# Point mutations in a minibinder against a bacterial acyl-CoA thioesterase

The target was a bacterial acyl-CoA thioesterase.

Target sequence: MGWVYYACYLHYFEVARSDLIRSLWKSYRSIEEEDDLRLPVIEAKCRYVSGARYEDELDIYTVLLLEGIKLHFQYEVRDATSDALIAEGSTVHCFVDSKGRPKRPPDSFKQFYQS

Starting binder sequence: GERELPSPIRQLLLQAYFLFKEYEADLSEEELREFRRRVGARNRGRLAASPEFIARARDLVRRIEAARGDPAALRALFEEAVALLDEAERAAQ

Predicted starting complex, target first:
Amino acid sequence: MGWVYYACYLHYFEVARSDLIRSLWKSYRSIEEEDDLRLPVIEAKCRYVSGARYEDELDIYTVLLLEGIKLHFQYEVRDATSDALIAEGSTVHCFVDSKGRPKRPPDSFKQFYQS
Amino acid sequence: GERELPSPIRQLLLQAYFLFKEYEADLSEEELREFRRRVGARNRGRLAASPEFIARARDLVRRIEAARGDPAALRALFEEAVALLDEAERAAQ
């Protein structure tokens, strides 16, 4: 079957936000190793507008918004050729320590976000 | 497929795009689409990302947030966003 399975879009979101955070601040690996923090997904939403095939080239647009202690990501998935909206969604995250306890964003994150 | 990492200026201009959409600025779908395509996903084109451009983009995002509910202000800020994008594209050549 040549169609992208709907759950795959959540994986596309994960790749996009990982790239974003690594580009603007630091990798998830560094966050874990240097700060002893993780960024689990608290909430995920996806609206499927149309289908895409596995061979299709997709553009993924994403933005990060900090609201209190929560990180909100918003996503649009579009066909790279036609610019048709394929899917859109959002995820919500919170910093936690290795024991799963909620933590405030570290100062370095706030400096990146505000700078 | 493989994707290039987003740049700081591109992320800020995409943030502006999402805010213009969310605040339902008095902008046509074509204007928003053209702006988003020029900003691009995954660093498809080069944009100058000096500290000056980044600071201007960040200030722009703050002003867009403050203009929620003000269509005339949002329209003016969109024109500023396009001008900043024009300058960043030109400076990268």
């Amino acid at each position: 079957m040549g169609w992208v399975y709907y759950a795959c879009y959540l994986h596309y979101f994960e790749v996009a936000r990982s790239d974003l955070i690594r580009s603007l601040w630091k990798s998830y690996r560094s966050i874990e190793e240097e700060d002893d923090l993780r960024l689990p997904v608290i909430e995920a939403k996806c609206r499927y507008v149309s289908g895409a095939r596995y061979e299709d080239e997709l553009d993924i647009y994403t933005v990060l918004l900090l609201e209190g202690i929560k990180l909100h990501f918003q996503y649009e998935v579009r066909d790279a050729t036609s610019d048709a909206l394929i899917a859109e969604g959002s995820t919500v995250h919170c910093f936690v320590d290795s024991k799963g306890r909620p933590k405030r964003p570290p100062d370095s994150f706030k400096q990146f976000y505000q700078s | 497929g493989e994707r290039e990492l987003p740049s700081p200026i591109r992320q800020l201009l995409l943030q502006a795009y999402f805010l213009f959409k969310e605040y339902e600025a008095d902008l046509s779908e074509e204007e928003l689409r053209e702006f988003r395509r020029r900003v691009g996903a995954r660093n498809r084109g080069r944009l100058a990302a000096s500290p000056e451009f980044i600071a201007r983009a960040r200030d722009l995002v703050r002003r867009i947030e403050a203009a929620r509910g003000d269509p005339a202000a949002l329209r003016a800020l969109f024109e500023e966003a396009v001008a900043l994008l024009d300058e960043a594209e030109r400076a990268a050549q």

Binding was never measured, and all structures and outcomes described here are computational predictions.

(1) The mutation Q15N greatly improved predicted binding relative to the starting design. In the binder's first helix, Q15 had rested against target V63 and L65, whereas the shorter asparagine touched only L65. The binder shifted, bringing its R3 against target L65 and its E4 into a backbone hydrogen bond with target L66, while its R42 lost salt bridges to target E57 and D59. The gain may have come from this repositioning. The variant became the current lead.

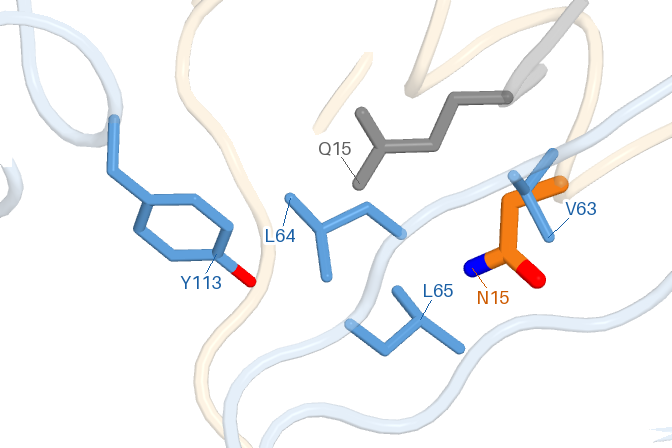
Q15N with target V63, L64, L65 and Y113, showing the old side chain in gray, the new one in orange and target residues in blue. These views use one predicted model apiece and draw its polar contacts as dashes; the description keeps to bonds found in a majority of the models.

(2) The prediction for S7N was a large loss of binding. S7, in the first helix, had hydrogen-bonded to the backbone of target Y113 and Q114 and lain against Q114 and S115. Asparagine found no lasting contact, and the binder moved, losing its hold on target L66. The small serine probably fitted where a larger amide could not.

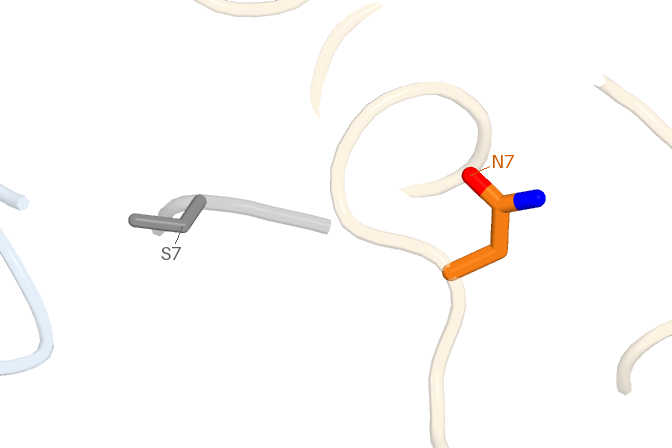
S7N, with the old binder laid onto the new pose and no target residue near enough to draw.

(3) Once P8K, Q11N and I54V were introduced, the design was predicted to bind more tightly. In the first helix, P8 had only grazed the target, but K8 lay against target F112 and hydrogen-bonded to its backbone and to S115. Binder N11 kept a hydrogen bond to the backbone of target L64, gave up one to T62, and exchanged L20 for L24. Position 54, in the third helix, remained marginal. The pose shifted again, placing binder E4 against target L24 and binder S7 in a hydrogen bond with target S23. No single mutation could be credited, and all three were carried forward.

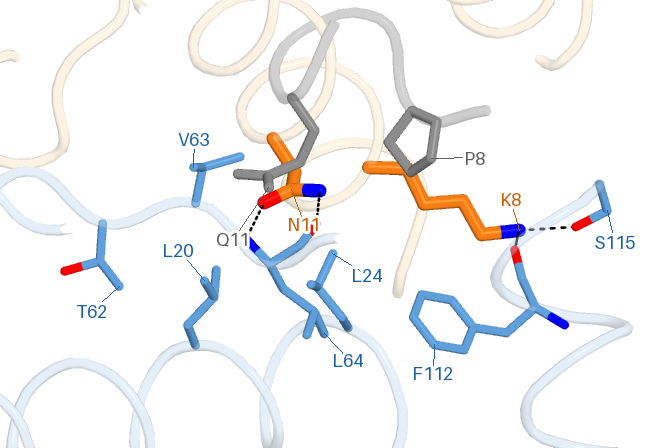
Q11N and P8K with target L20, L24, T62, V63, L64, F112 and S115.

(4) When assessed, Y17W fell far short of the current lead in predicted binding. The first-helix tyrosine had both touched target E76 and hydrogen-bonded to it. Tryptophan kept only the packing, and the pose moved, separating binder S7 from target S23. This suggested that the carboxylate needed a well-placed hydroxyl as well as an aromatic neighbour.

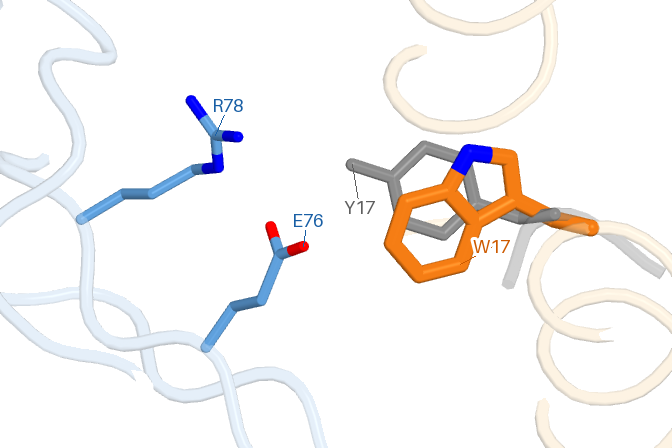
Y17W with target E76 and R78.

(5) For R36K, computed binding was much lower. From the second helix, R36 had lain against target Y61 and R78, hydrogen-bonded to Y61 and formed salt bridges with E76 and D83. Lysine kept the packing and the D83 bridge but lost the other polar links, while still sitting near the positive R78. Charge alone apparently could not replace the broad guanidinium group, which can engage several partners at once.

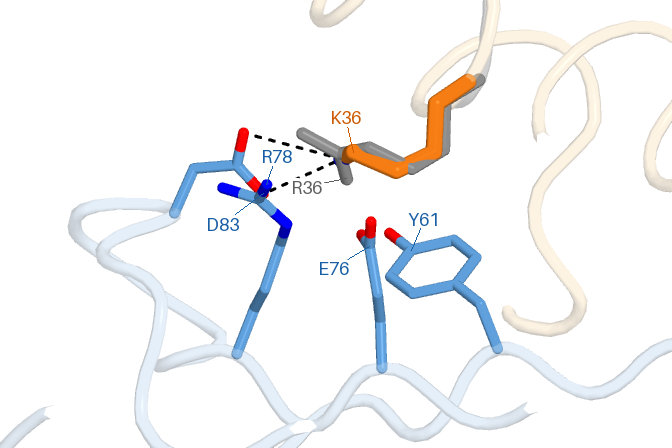
R36K with target Y61, E76, R78 and D83.

(6) V82K left predicted affinity about as it was. Neither valine nor lysine made a persistent target contact from this position in the fourth helix, which probably explained the indifference. The mutation was not retained.

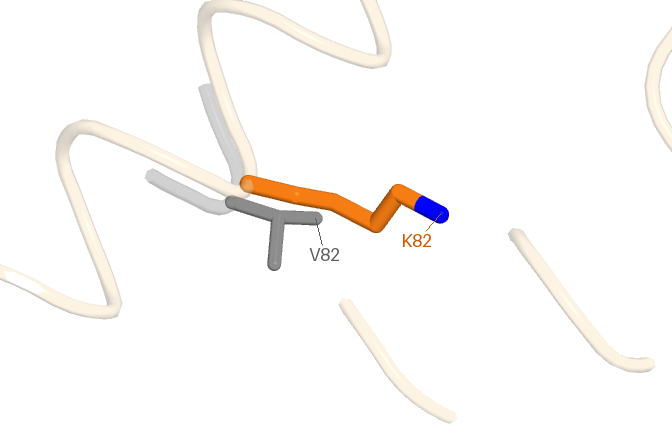
V82K, with no target residue near enough to draw.

(7) The mutations F18M, R36Y and R42H greatly weakened predicted binding relative to the current lead. The variant could not be placed reliably on the target, so its contacts were unknown. Previously, binder F18 in the first helix had covered target V63, Q74 and E76, binder R36 had bridged target E76 and D83, and the binder's loop residue R42 had paired with target E57 and D59. Removing an aromatic ring and two positive charges plausibly cost too much, though their effects could not be separated.

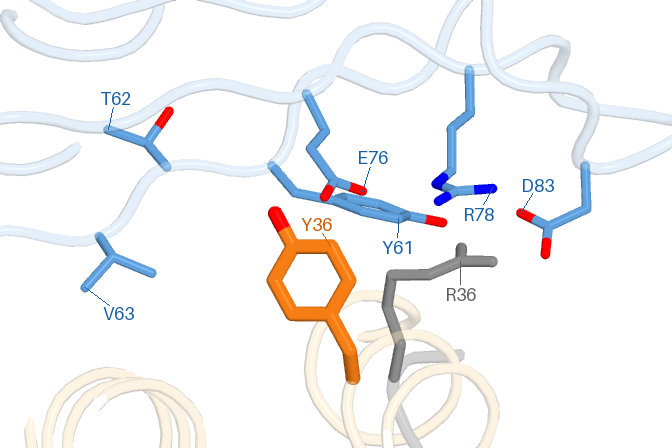
R36Y with target Y61, T62, V63, E76, R78 and D83.

(8) The modelled result of N11S was a large loss of binding. Asparagine had rested on target L24 and hydrogen-bonded to the L64 backbone, whereas serine only brushed L20, L24 and V63. Binder S7 also lost its contacts with target S23 and L24. Serine was probably too short to reach the target strand.

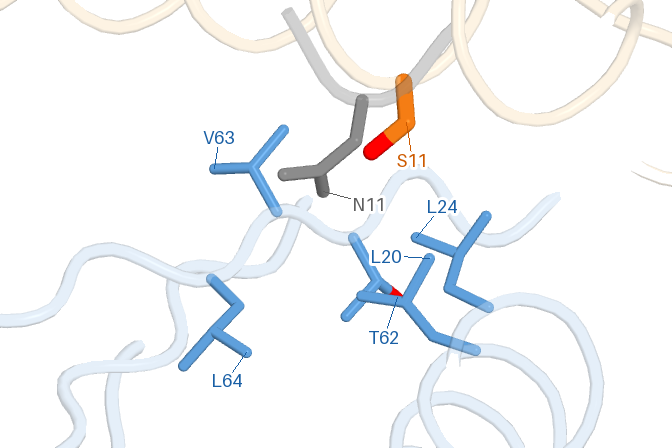
N11S with target L20, L24, T62, V63 and L64.

(9) With N11W, F18S and R58L in place, the design became a much weaker binder in the prediction. W11 spread across target L20, L24, L64, F112 and Y113 but lacked asparagine's backbone hydrogen bond. S18 touched target V63 and hydrogen-bonded to Q74, but no longer covered E76. In the third helix, R58 had bonded to the backbone of target Y113, Q114 and S115, whereas leucine simply lay against S115. The added hydrophobic contact apparently did not offset the combined losses.

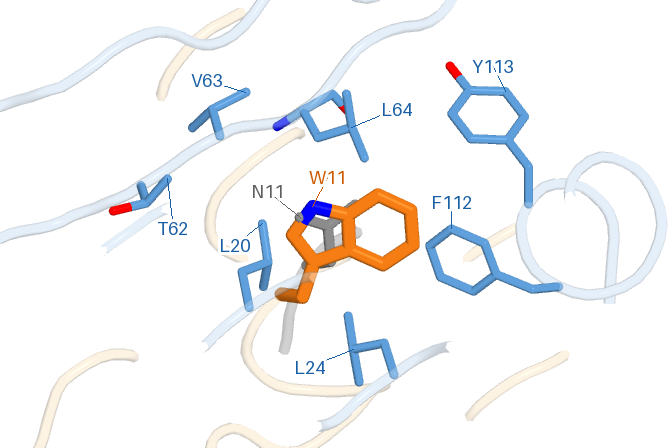
N11W with target L20, L24, T62, V63, L64, F112 and Y113.

(10) On assessment, S7I underperformed the current lead in modelled binding. Isoleucine still lay against target S23 and L24, but had no hydroxyl with which to hydrogen-bond to S23. Binder E4 and N11 also lost contact with target L24. Packing at position 7 thus seemed only a partial substitute for the polar interaction.

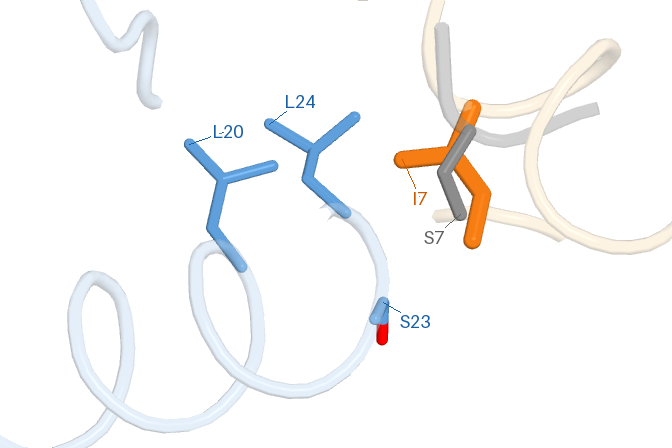
S7I with target L20, S23 and L24.

(11) For K8P, K21R and V54I together, predicted binding was much lower. Restoring proline removed the lysine's hydrogen bonds to target F112 and S115, and binder S7 lost its bond to target S23. R21, in the first helix, preserved the salt bridges of K21 to target E76 and E88, while I54 touched target S115. The contacts pointed to K8P as the likeliest cause, but it was not tested alone.

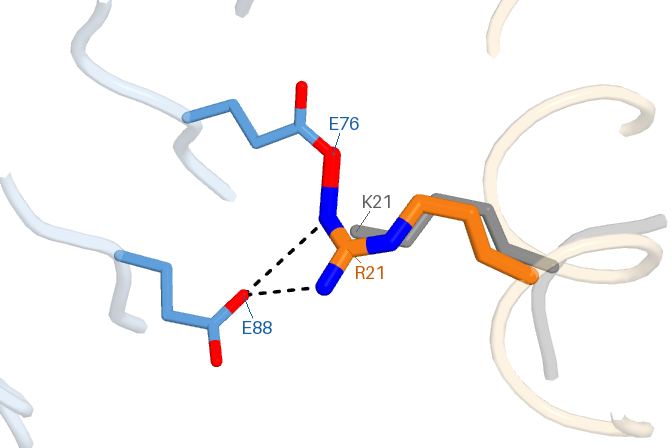
K21R with target E76 and E88.

(12) The prediction for S7F, R36N and G40F was a large loss of binding, with no dependable pose. The mutations removed the hydroxyl that had bonded to target S23 and the arginine that had bridged target E76 and D83. They also placed a ring at a loop glycine that had just grazed target Y61. Any of these could have contributed.

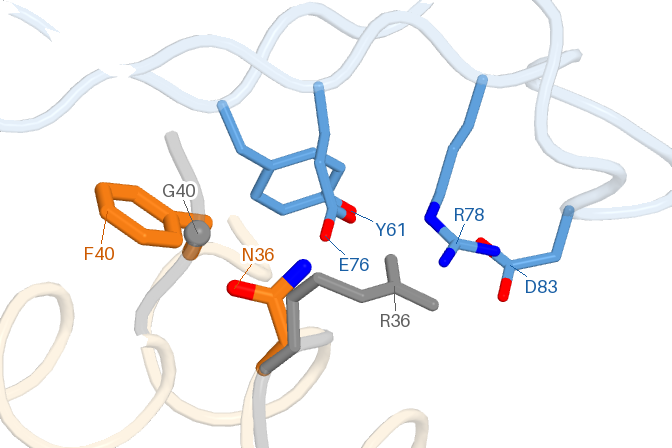
R36N and G40F, with the variant laid onto the earlier design's pose beside target Y61, E76, R78 and D83.

(13) Once S7K was introduced, the design was expected to bind much more weakly. Lysine still touched target S23 but lost the hydrogen bond, and neither it nor binder E4 lay against target L24. Amide, hydrophobic and cationic replacements had now all fared worse, suggesting that this site favored serine's small size and hydroxyl.

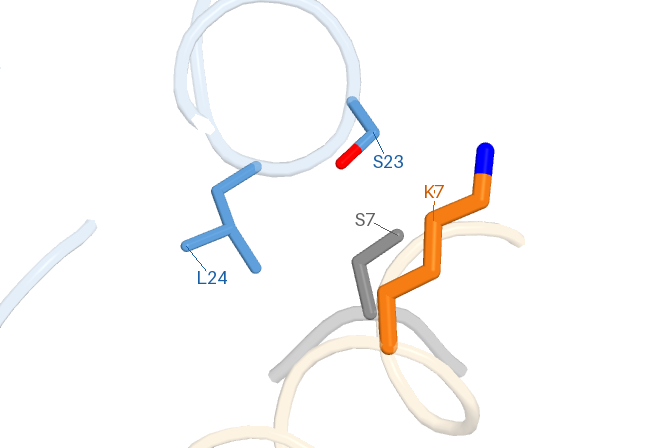
S7K with target S23 and L24.

(14) When assessed, E4R outperformed the current lead in predicted binding. Near the start of the first helix, glutamate had only rested against target L24. Arginine kept that contact, added W25, and hydrogen-bonded to the backbone of target R22, S23 and W25. Carbonyls exposed at the end of a helix suit a positive hydrogen-bond donor better than a carboxylate, which probably accounted for the gain. This variant became the current lead.

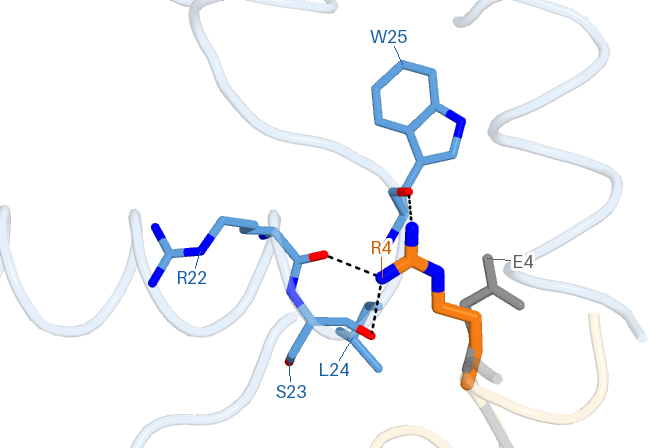
E4R with target R22, S23, L24 and W25.

(15) For R36F, computed binding was much lower, and no reliable complex emerged. Phenylalanine could in principle pack against target Y61, but could supply neither arginine's hydrogen bond nor its salt bridges to target E76 and D83. Together with R36K, this implied that the polar network was central to the interface.

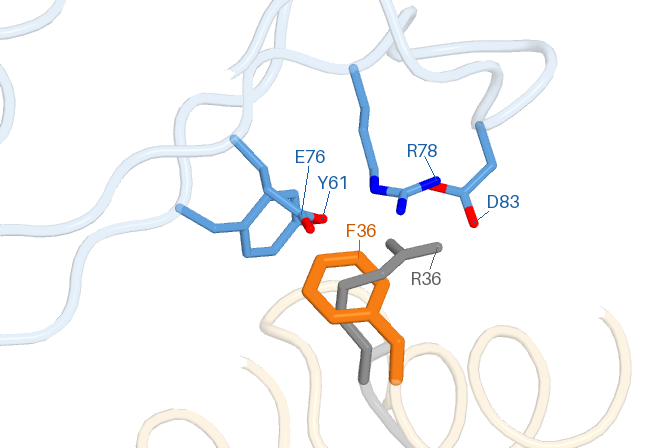
R36F with target Y61, E76, R78 and D83.

(16) R37F sharply weakened predicted affinity. This second-helix arginine had lain against target D83 and formed a salt bridge with it, whereas phenylalanine scarcely reached target Y61. Binder R58 also lost its hydrogen bond to target Q114. A neutral ring appeared to be a poor partner for this acidic site.

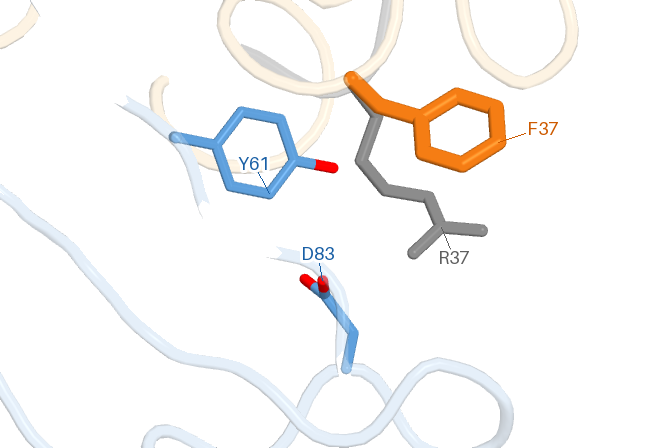
R37F with target Y61 and D83.

(17) The mutation G40F, now on its own, greatly weakened modelled binding relative to the current lead. The ring settled against target Y61, which glycine had only skimmed, and binder R42 gained a salt bridge to target D59. However, binder R4 lost hydrogen bonds to target R22 and S23, and binder R37 no longer packed against target D83. The added bulk, or the loss of glycine's backbone freedom, may have disturbed more valuable contacts.

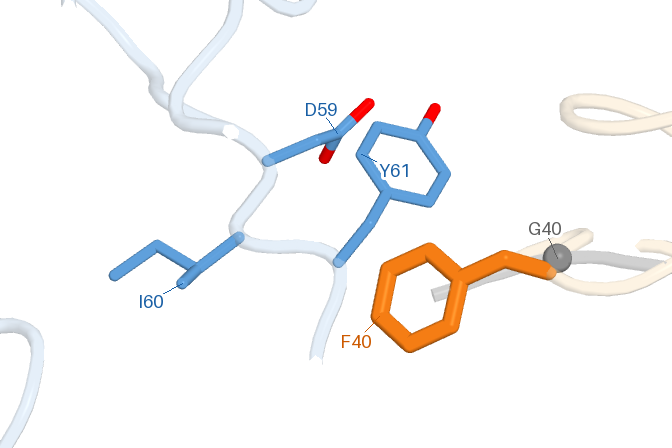
G40F with target D59, I60 and Y61.

(18) The prediction for R10S was a loss of binding. Neither residue held a steady target contact from this first-helix position, so direct contacts did not explain the result. Although some contacts formed elsewhere, binder R36 lost its hydrogen bond to target Y61 and its salt bridge to E76, suggesting an indirect effect. R10 was kept.

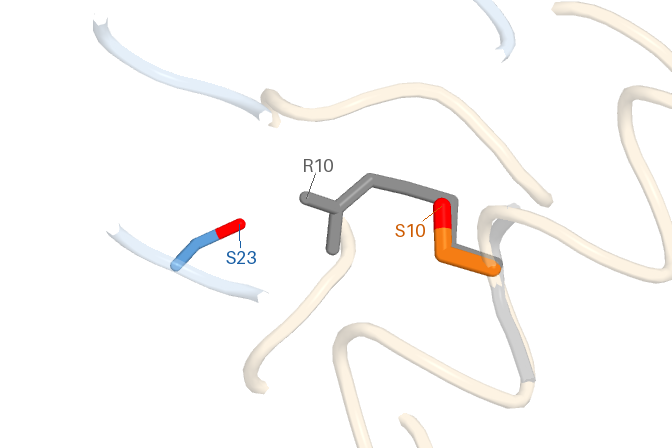
R10S with target S23.

The best design overall was variant 14, which carried E4R, P8K, Q11N, Q15N and I54V. It was predicted to bind far better than the starting design, and its interface was modelled with confidence.

Final binder sequence: GERRLPSKIRNLLLNAYFLFKEYEADLSEEELREFRRRVGARNRGRLAASPEFVARARDLVRRIEAARGDPAALRALFEEAVALLDEAERAAQ

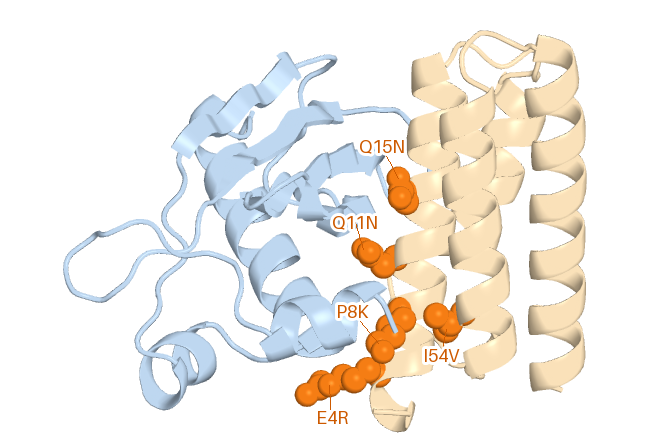
The final complex, with the target in pale blue, the binder in pale orange and side chains that differ from the start as orange spheres.

Along the binder's first helix, the predictions favored well-fitted polar side chains: arginine at 4 for the backbone around target R22 to W25, serine at 7 for target S23, asparagine at 11 for the backbone of target L64, and asparagine over glutamine at 15 beside target L65. Binder K8 and R58 hydrogen-bonded to the target's C-terminal end, and binder F18 covered target V63, Q74 and E76, although these three were changed only alongside other mutations.

At the acidic patch of target E76, D83 and E88, the favored design presented a tyrosine hydroxyl at 17, a positive side chain at 21, and arginines at 33, 36 and 37. Single mutations supported Y17, R36 and R37, and even lysine could not stand in at 36. The predictions disfavored enlarging binder S7, placing a ring at G40, replacing R10 with serine, and trading hydrogen bonds or salt bridges for hydrophobic bulk.